Nanobody variants against an Aphanomyces PX domain-containing protein

The target was a PX domain-containing protein from Aphanomyces, possibly just one domain of it: MQLPLVSVPCSPIVDMPHHPVKDITSITDATCCVRGTCLSKSYHGLFPSVEIGFDIRVEHPSDSWVVRCTLRDVDTLHHNLRQNISDRSFHEDISRLLCPKLPLFHRRDMLVIKGLCVDLDHYVDELVKLCHRFTTKKRTADTDTVLVEGYLRAFLTANATTPI

The starting nanobody was: QVQLVETGGGLVQPGGSLRLSCTASGFLFHYYAMHWVRQAPGKGLEWLSSISGIIDKTSYADSVKGRFTISRDNAKNTLYLQMNSLQPDDTAVYFCARSASPFQERELAYWGQGTQVTVSS

The predicted pose of the binder on its target:
């Protein structure tokens, strides 16, 4: 069964031009906002599929760019931070964040998608602030600090594209 | 552009060893899961091994566990597969593949051209 292209995209499915993010010392200094939705390519093993993606504008003092993600990406990021960061206070803080989830029904309803954008915008903002507090309270980089910075940087920069 | 280039294939006798390399470019190598997959003549694709982004957690198919070792050198943007105790049924084209995103590690979106490994006396 082929899915119709009647979802709520911000743009067609097009590979966006890559943006090599400039050298930045800490990704946690960035601010983020969700700009809209898009159709995102997804691969289940060897076969491509399409799902709703979200475009996040990332503003850093040295650079700005857009990153595309899905709520599956966000869920995995949230889980990885909870699972792989050993610091107890970080674990408590990340567990209090409300990670947005796709509902079981009405996944392509315009009001549902707009609500997900708001929820994701709040989540990413709170996550970056949490990561900033965590990384700046340490005098030296330890394993947890390196992992937090790495996971957040991977999420915010790995598929970065140039804003239009 | 994402580019993956496998090298190190060739002819080897049963019981022998080979090390495959996959040189990556066009993306932030450290953040992505990387995979080795093979295709024997007339067969489908067989997943062999994966190494996760960031924490380098490894996994193996039962068919190669104990004989094959996946590793990566993030400074050189290079993925490796050390293959020991090779047998004729390991004869295949070996591909490296990159995950679709840093967070969807089981979705293989980008593939190299493959390198031929032939195990025969």
């Amino acid at each position: 069964m082929q899915l119709p292209l009647v979802s709520v995209p911000c743009s067609p499915i097009v590979d966006m031009p890559h943006h090599p993010v400039k050298d930045i010392t800490s990704i946690t200094d960035a601010t983020c906002c969700v700009r809209g939705t898009c159709l995102s390519k997804s691969y289940h093993g060897l076969f491509p599929s399409v799902e709703i993606g979200f475009d996040i504008r990332v503003e850093h003092p040295s650079d700005s760019w857009v990153v595309r993600c899905t709520l599956r990406d966000v869920d995995t990021l949230h889980h990885n931070l909870r699972q792989n960061i050993s610091d107890r206070s970080f674990h408590e803080d990340i567990s209090r964040l409300l990670c947005p989830k796709l509902p079981l029904f009405h996944r392509r309803d315009m009001l549902v998608i707009k609500g997900l954008c708001v929820d994701l915008d709040h989540y990413v903002d709170e996550l970056v602030k949490l990561c900033h507090r965590f990384t700046t309270k340490k005098r030296t980089a330890d394993t947890d600090t390196v992992l937090v910075e790495g996971y957040l940087r991977a999420f915010l920069t790995a598929n970065a594209t140039t804003p239009i | 552009q994402v580019q993956l280039v496998e090298t190190g294939g060739g002819l080897v006798q049963p019981g022998g060893s080979l090390r495959l390399s996959c040189t990556a470019s066009g993306f932030l190598f450290h953040y992505y899961a990387m995979h080795w997959v093979r295709q024997a003549p007339g067969k489908g694709l067989e997943w062999l091994s994966s190494i996760s982004g960031i924490i380098d957690k490894t996994s193996y198919a039962d068919s190669v566990k104990g004989r094959f070792t996946i590793s990566r050198d993030n400074a050189k943007n290079t993925l490796y597969l050390q293959m020991n105790s090779l047998q004729p049924d390991d004869t295949a084209v070996y591909f490296c593949a990159r995950s679709a995103s840093p967070f969807q590690e089981r979705e293989l979106a980008y593939w190299g051209q493959g390198t031929q490994v032939t195990v025969s006396s």

Every structure and outcome here came from a model's prediction, not from an experiment.

We began with Phe103→Tyr + Gln104→Lys in the binder's CDR3, numbering each chain sequentially, and the result was a large loss in predicted binding relative to the start. Phe103 had nestled among the target's helical Asp73, Thr76, Leu77, Tyr151, Ala154 and Phe155, while Gln104 had hydrogen-bonded to target Arg72 and Asp73. The variant could not be placed reliably. A buried hydroxyl or broken hydrogen bonds could have been responsible.

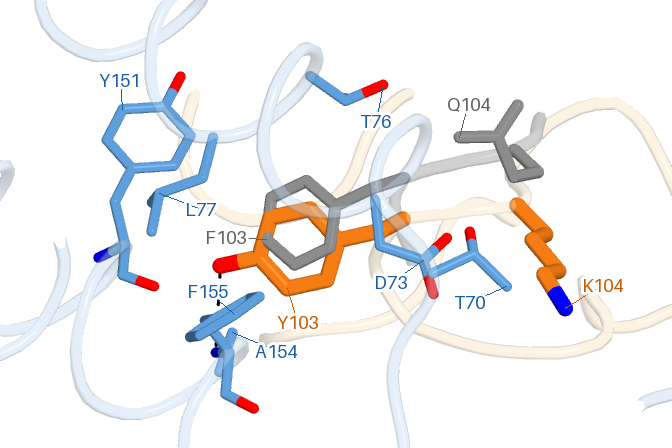
Phe103→Tyr + Gln104→Lys, with old side chains gray, new ones orange, and target residues including Asp73, Leu77 and Phe155 blue. Each close-up shows one of several predicted models, with close polar atoms joined by dashes; a bond that most other predictions lack is treated as absent in the text.

The effect of Tyr31→Leu + Ile55→Met on modelled binding was a steep reduction. In CDR1, Tyr31 had rested against target Arg153 and Ala154; in CDR2, Ile55 had only grazed target Asn84, Leu147 and Tyr151. No trustworthy complex emerged. Leucine may have covered the helix less well than a flat ring, but the swaps were not separated.

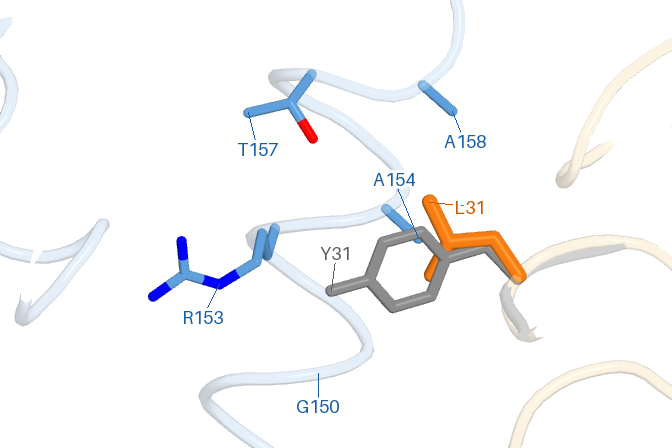
Tyr31→Leu, laid onto the earlier pose, near target Arg153 and Ala154.

For Ile55→Ser, the prediction was far worse. Isoleucine had barely reached target Asn84, Leu147 and Tyr151, yet with serine the binder's placement became uncertain. That suggested this partly greasy patch preferred a hydrophobic neighbour to a small polar one.

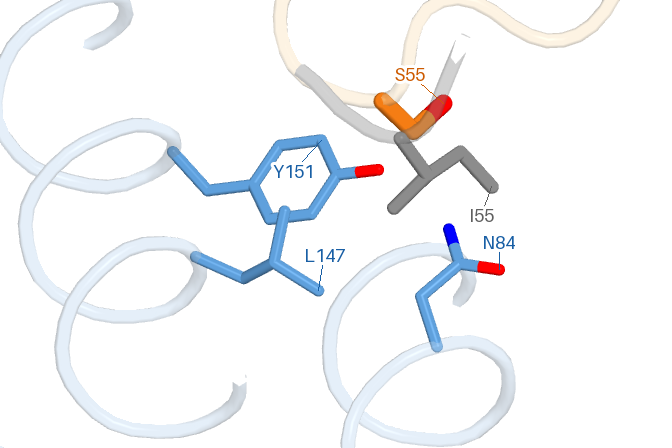
Ile55→Ser beside target Asn84, Leu147 and Tyr151.

The next step examined Tyr32→Glu + Ile54→Val, and predicted binding fell far below the running best, still the starting design. Binder Tyr32 had leaned on target Ala158 and hydrogen-bonded to Asn159, while binder Ile54 had met target Tyr151. The new contacts could not be established. Both swaps removed nonpolar surface, so either might have loosened the fit.

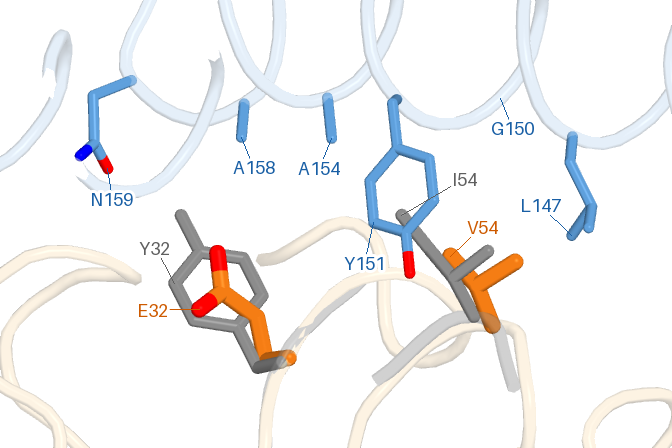
Tyr32→Glu + Ile54→Val, laid onto the earlier pose, near target Tyr151, Ala158 and Asn159.

The computed effect of Tyr32→Phe + Asp56→Pro on binding was an improvement, and both swaps were carried forward. Phe32 still lay against target Ala158 but, lacking a hydroxyl, gave up the hydrogen bond to Asn159. Neither residue at CDR2 position 56 touched the target consistently. The binder shifted, bringing its Tyr31 onto target Ala158 and its Ile55 against target Asn84 and Tyr151. Proline may have stiffened the loop helpfully, though its contribution was not isolated.

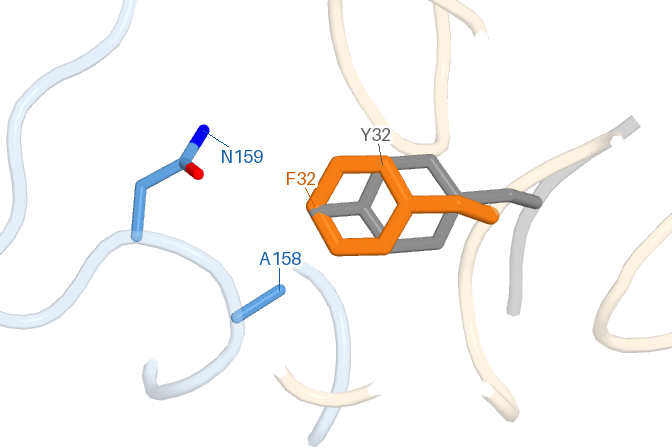
Tyr32→Phe beside target Ala158 and Asn159.

With Leu28→Met + Tyr31→Trp, the call was weaker predicted binding. Trp31 covered the same target residues as tyrosine, Arg153, Ala154 and Ala158, while Met28 lost leucine's faint touch on target His18, Thr157 and Ala158. Elsewhere, binder Phe32 and Ile55 lost their packing, and binder Ser101 its hydrogen bond to target Asp73. Perhaps the bulkier ring displaced its neighbours.

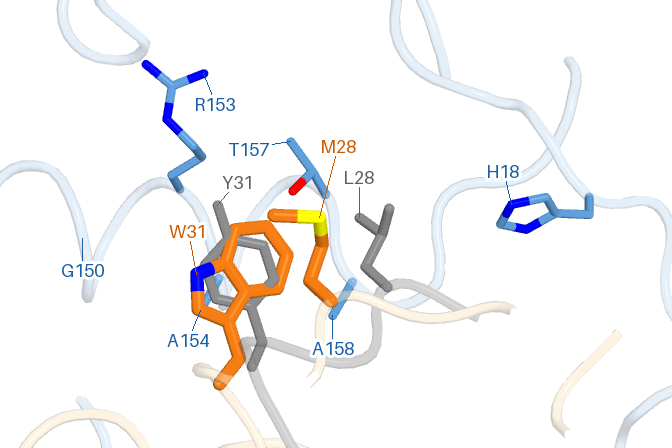
Leu28→Met + Tyr31→Trp near target His18, Arg153, Ala154 and Ala158.

When we turned to Ile54→Leu + Gln104→Arg, the result was a loss in modelled binding. Leu54 kept target Tyr151 but let go of Ala154. Arg104 formed a salt bridge with target Asp73 and reached the backbone of Lys41, but it surrendered glutamine's hydrogen bonds to target Arg72 and put a like charge beside it. Binder Phe103 also lost its backbone hydrogen bond to target Thr76. Repulsion and poorer packing plausibly outweighed the new bridge.

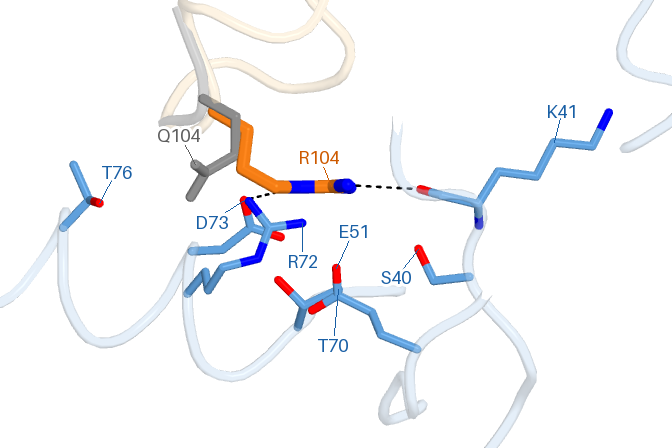
Gln104→Arg among target Lys41, Arg72, Asp73 and Thr76.

Judged against the running best, Ser101→Thr + Phe103→Leu sharply reduced expected binding. Ser101 had hydrogen-bonded to target Asp73, and Phe103 had filled the space by target Leu77, Ala154 and Phe155. The variant found no convincing position. Leucine may have underfilled that space, or threonine's extra methyl may have crowded the loop.

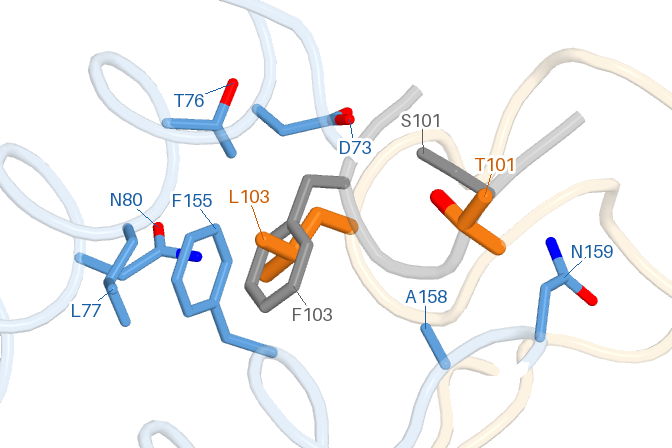
Ser101→Thr + Phe103→Leu near target Asp73, Leu77 and Phe155.

Tyr31→Glu was predicted to bind far worse. The ring had spread across target Arg153, Ala154 and Ala158, and without it no dependable arrangement appeared. You might expect glutamate to pair with that arginine, but this alanine-rich surface apparently needed covering more than it needed a charge.

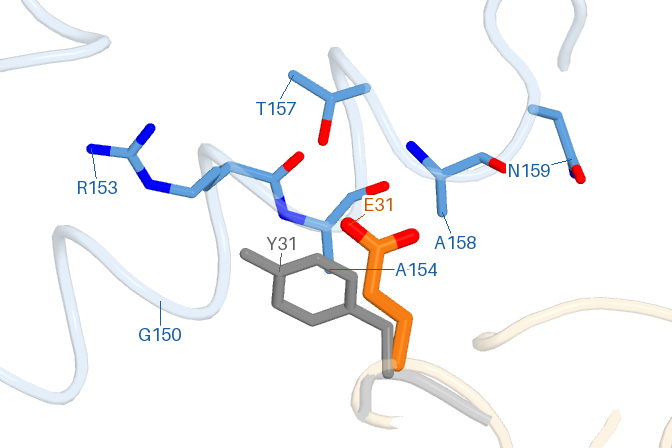
Tyr31→Glu, laid onto the earlier pose, near target Arg153, Ala154 and Ala158.

For the Tyr31→Glu + Ile55→Trp variant, the result was a large loss in computed binding. Ile55 had by now been sitting against target Asn84, Leu147 and Tyr151, but where tryptophan would sit was unresolved. Since Glu31 alone had already unsettled the complex, this step said little about Trp55.

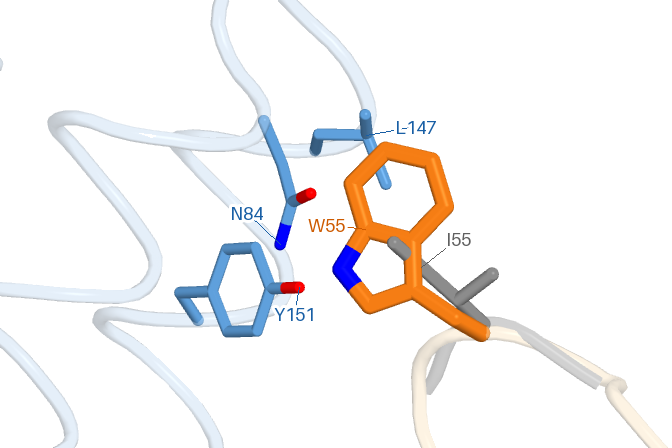
Ile55→Trp, laid onto the earlier pose, near target Asn84, Leu147 and Tyr151.

The effect of His30→Glu on predicted binding was an improvement, and it joined the running best. This CDR1 position made no lasting contact with the target before or after, so the contacts did not explain the gain. Longer-range electrostatics or a change in loop shape remained possibilities.

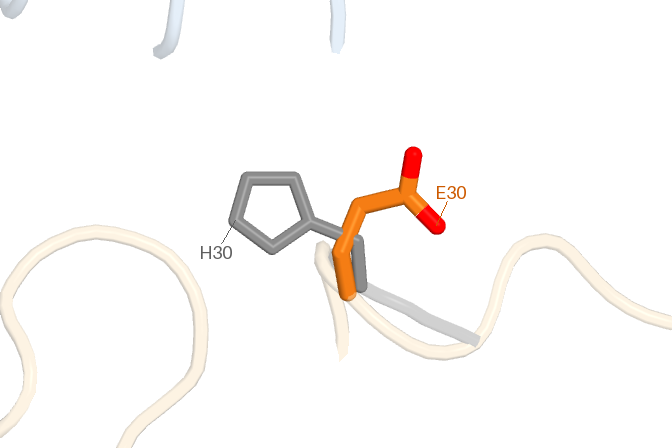
His30→Glu, with no target residue close enough to be drawn.

For Glu107→Asn + Tyr110→Phe, both in CDR3, the prediction was far worse. Glu107 had lain against the target's loop residues Tyr43 and His44 and formed a salt bridge with Arg72. Asn107 stayed on Tyr43 and hydrogen-bonded to its backbone, but lost His44 and the bridge. Phe110 traded a glancing contact with target Asp15 for packing on Ser11, and binder Ala100 came off Tyr43. The missing charge was a likely contributor.

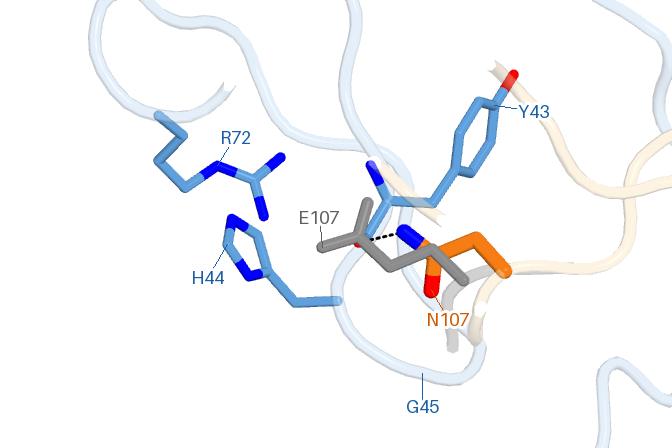
Glu107→Asn beside target Tyr43, His44 and Arg72.

We then looked at Gly26→His + Ile54→Trp, and modelled binding dropped steeply. Gly26, in CDR1, had just brushed target His18, while Ile54 had fitted against target Tyr151 and Ala154. The model could not settle on a complex. Tryptophan may have been too large for that helix face, although replacing a flexible glycine could also have strained CDR1.

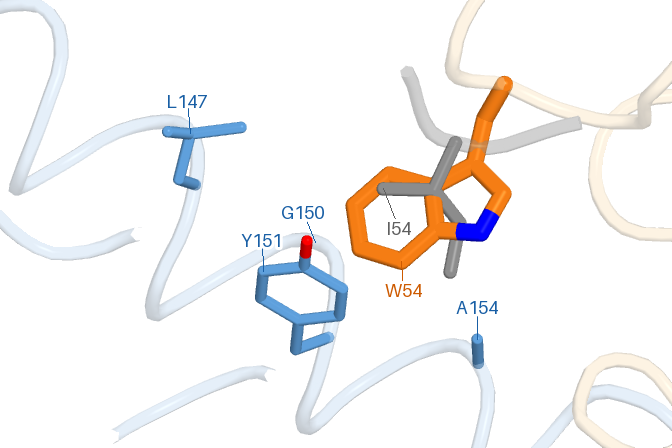
Ile54→Trp beside target Leu147, Gly150, Tyr151 and Ala154.

On its own, Glu107→Phe brought a large reduction in predicted binding. Glutamate had engaged target Tyr43, His44 and Arg72, whereas phenylalanine left the binding geometry in doubt. An aromatic ring might seem a natural partner for Tyr43, but it added bulk and could not balance the arginine's charge, and either could have mattered.

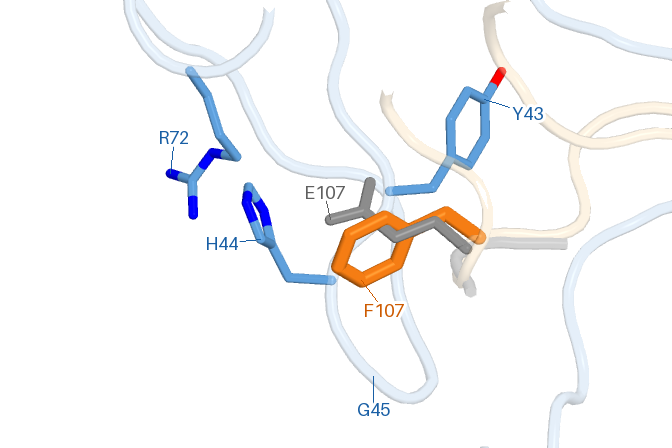
Glu107→Phe beside target Tyr43, His44 and Arg72.

With Leu28→Ser + Phe32→Tyr, the call was better predicted binding, and both swaps were kept. Leu28 had been pressing on target Thr157; the smaller serine only skimmed His18, Thr157 and Ala158. The restored Tyr32 still lay on target Ala158 and now hydrogen-bonded to its backbone. That bond, or a more polar residue at the interface's rim, may have helped.

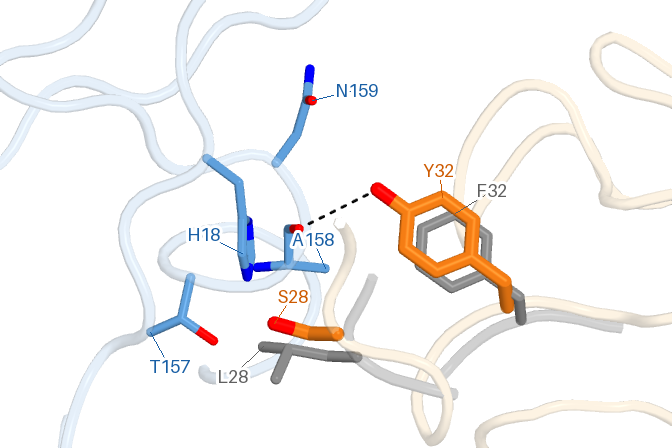
Leu28→Ser + Phe32→Tyr near target His18, Thr157 and Ala158.

The next step examined Ser28→Tyr + Glu107→Asn, and the result was a heavy loss in expected binding. Tyr28 settled against target His18, while Asn107 again bonded to the backbone of target Tyr43 and lost His44 and the Arg72 salt bridge. The binder moved, and its Ile54 left target Ala154. The recurring pattern cast suspicion on Asn107 without clearing Tyr28.

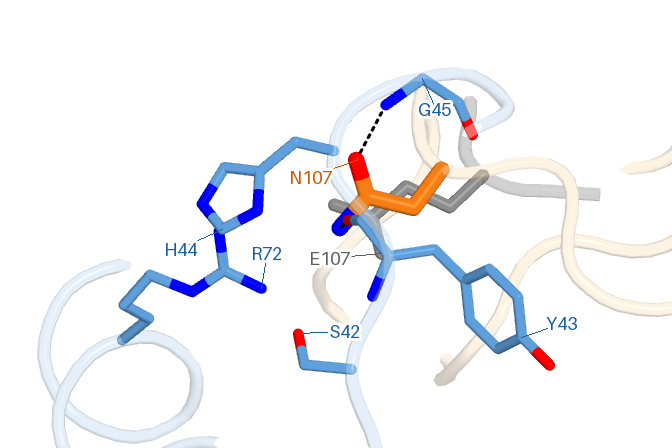
Glu107→Asn among target Ser42, Tyr43, His44 and Arg72.

The effect of Tyr31→Phe + Glu107→Gly on computed binding was a reduction. Phe31 preserved the contacts with target Arg153, Ala154 and Ala158. Gly107 scarcely reached target Tyr43 and had no salt bridge, making it the likelier cause. Binder framework residue Trp111 gained contact with target Leu46, but why this loss was milder than those with asparagine remained unclear.

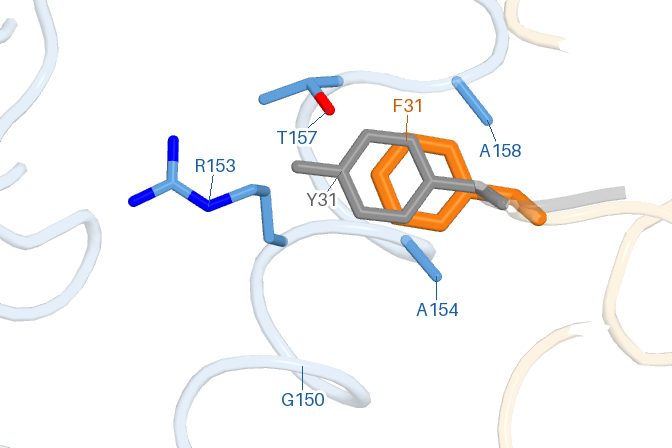
Tyr31→Phe beside target Arg153, Ala154 and Ala158.

The best design overall differed from the start by Leu28→Ser + His30→Glu + Asp56→Pro, position 32 having returned to tyrosine. It had a confidently modelled interface and was predicted to bind far better than the start. Its sequence was: QVQLVETGGGLVQPGGSLRLSCTASGFSFEYYAMHWVRQAPGKGLEWLSSISGIIPKTSYADSVKGRFTISRDNAKNTLYLQMNSLQPDDTAVYFCARSASPFQERELAYWGQGTQVTVSS

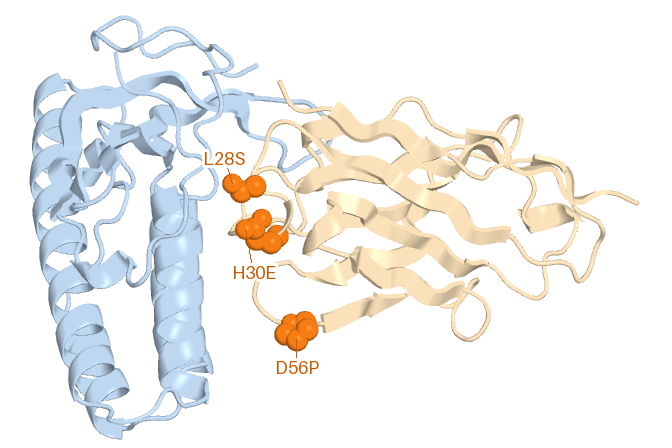
The whole final complex, with the target pale blue, the binder pale orange, and side chains that differ from the start as orange spheres.

So what did this target want? In the binder's CDR3, the predictions favored phenylalanine at 103 against target Leu77, Ala154 and Phe155, neutral hydrogen-bonding Ser101 and Gln104 by target Asp73, and glutamate at 107 to pair with target Arg72. Along the target helix bearing Tyr151 and Ala154, and on to Ala158, they favored binder isoleucines at 54 and 55 and tyrosines at 31 and 32, with phenylalanine also workable at 32. At the binder's margins they favored serine at 28, glutamate at 30 and proline at 56, though only Glu30 was tested alone.

The predictions argued against an acid at binder position 31, a small polar residue at 55, and giving up the acid at 107. More tentatively, since these swaps came in pairs, they discouraged tryptophan at 31 or 54, a positive charge at 104, and replacing Phe103.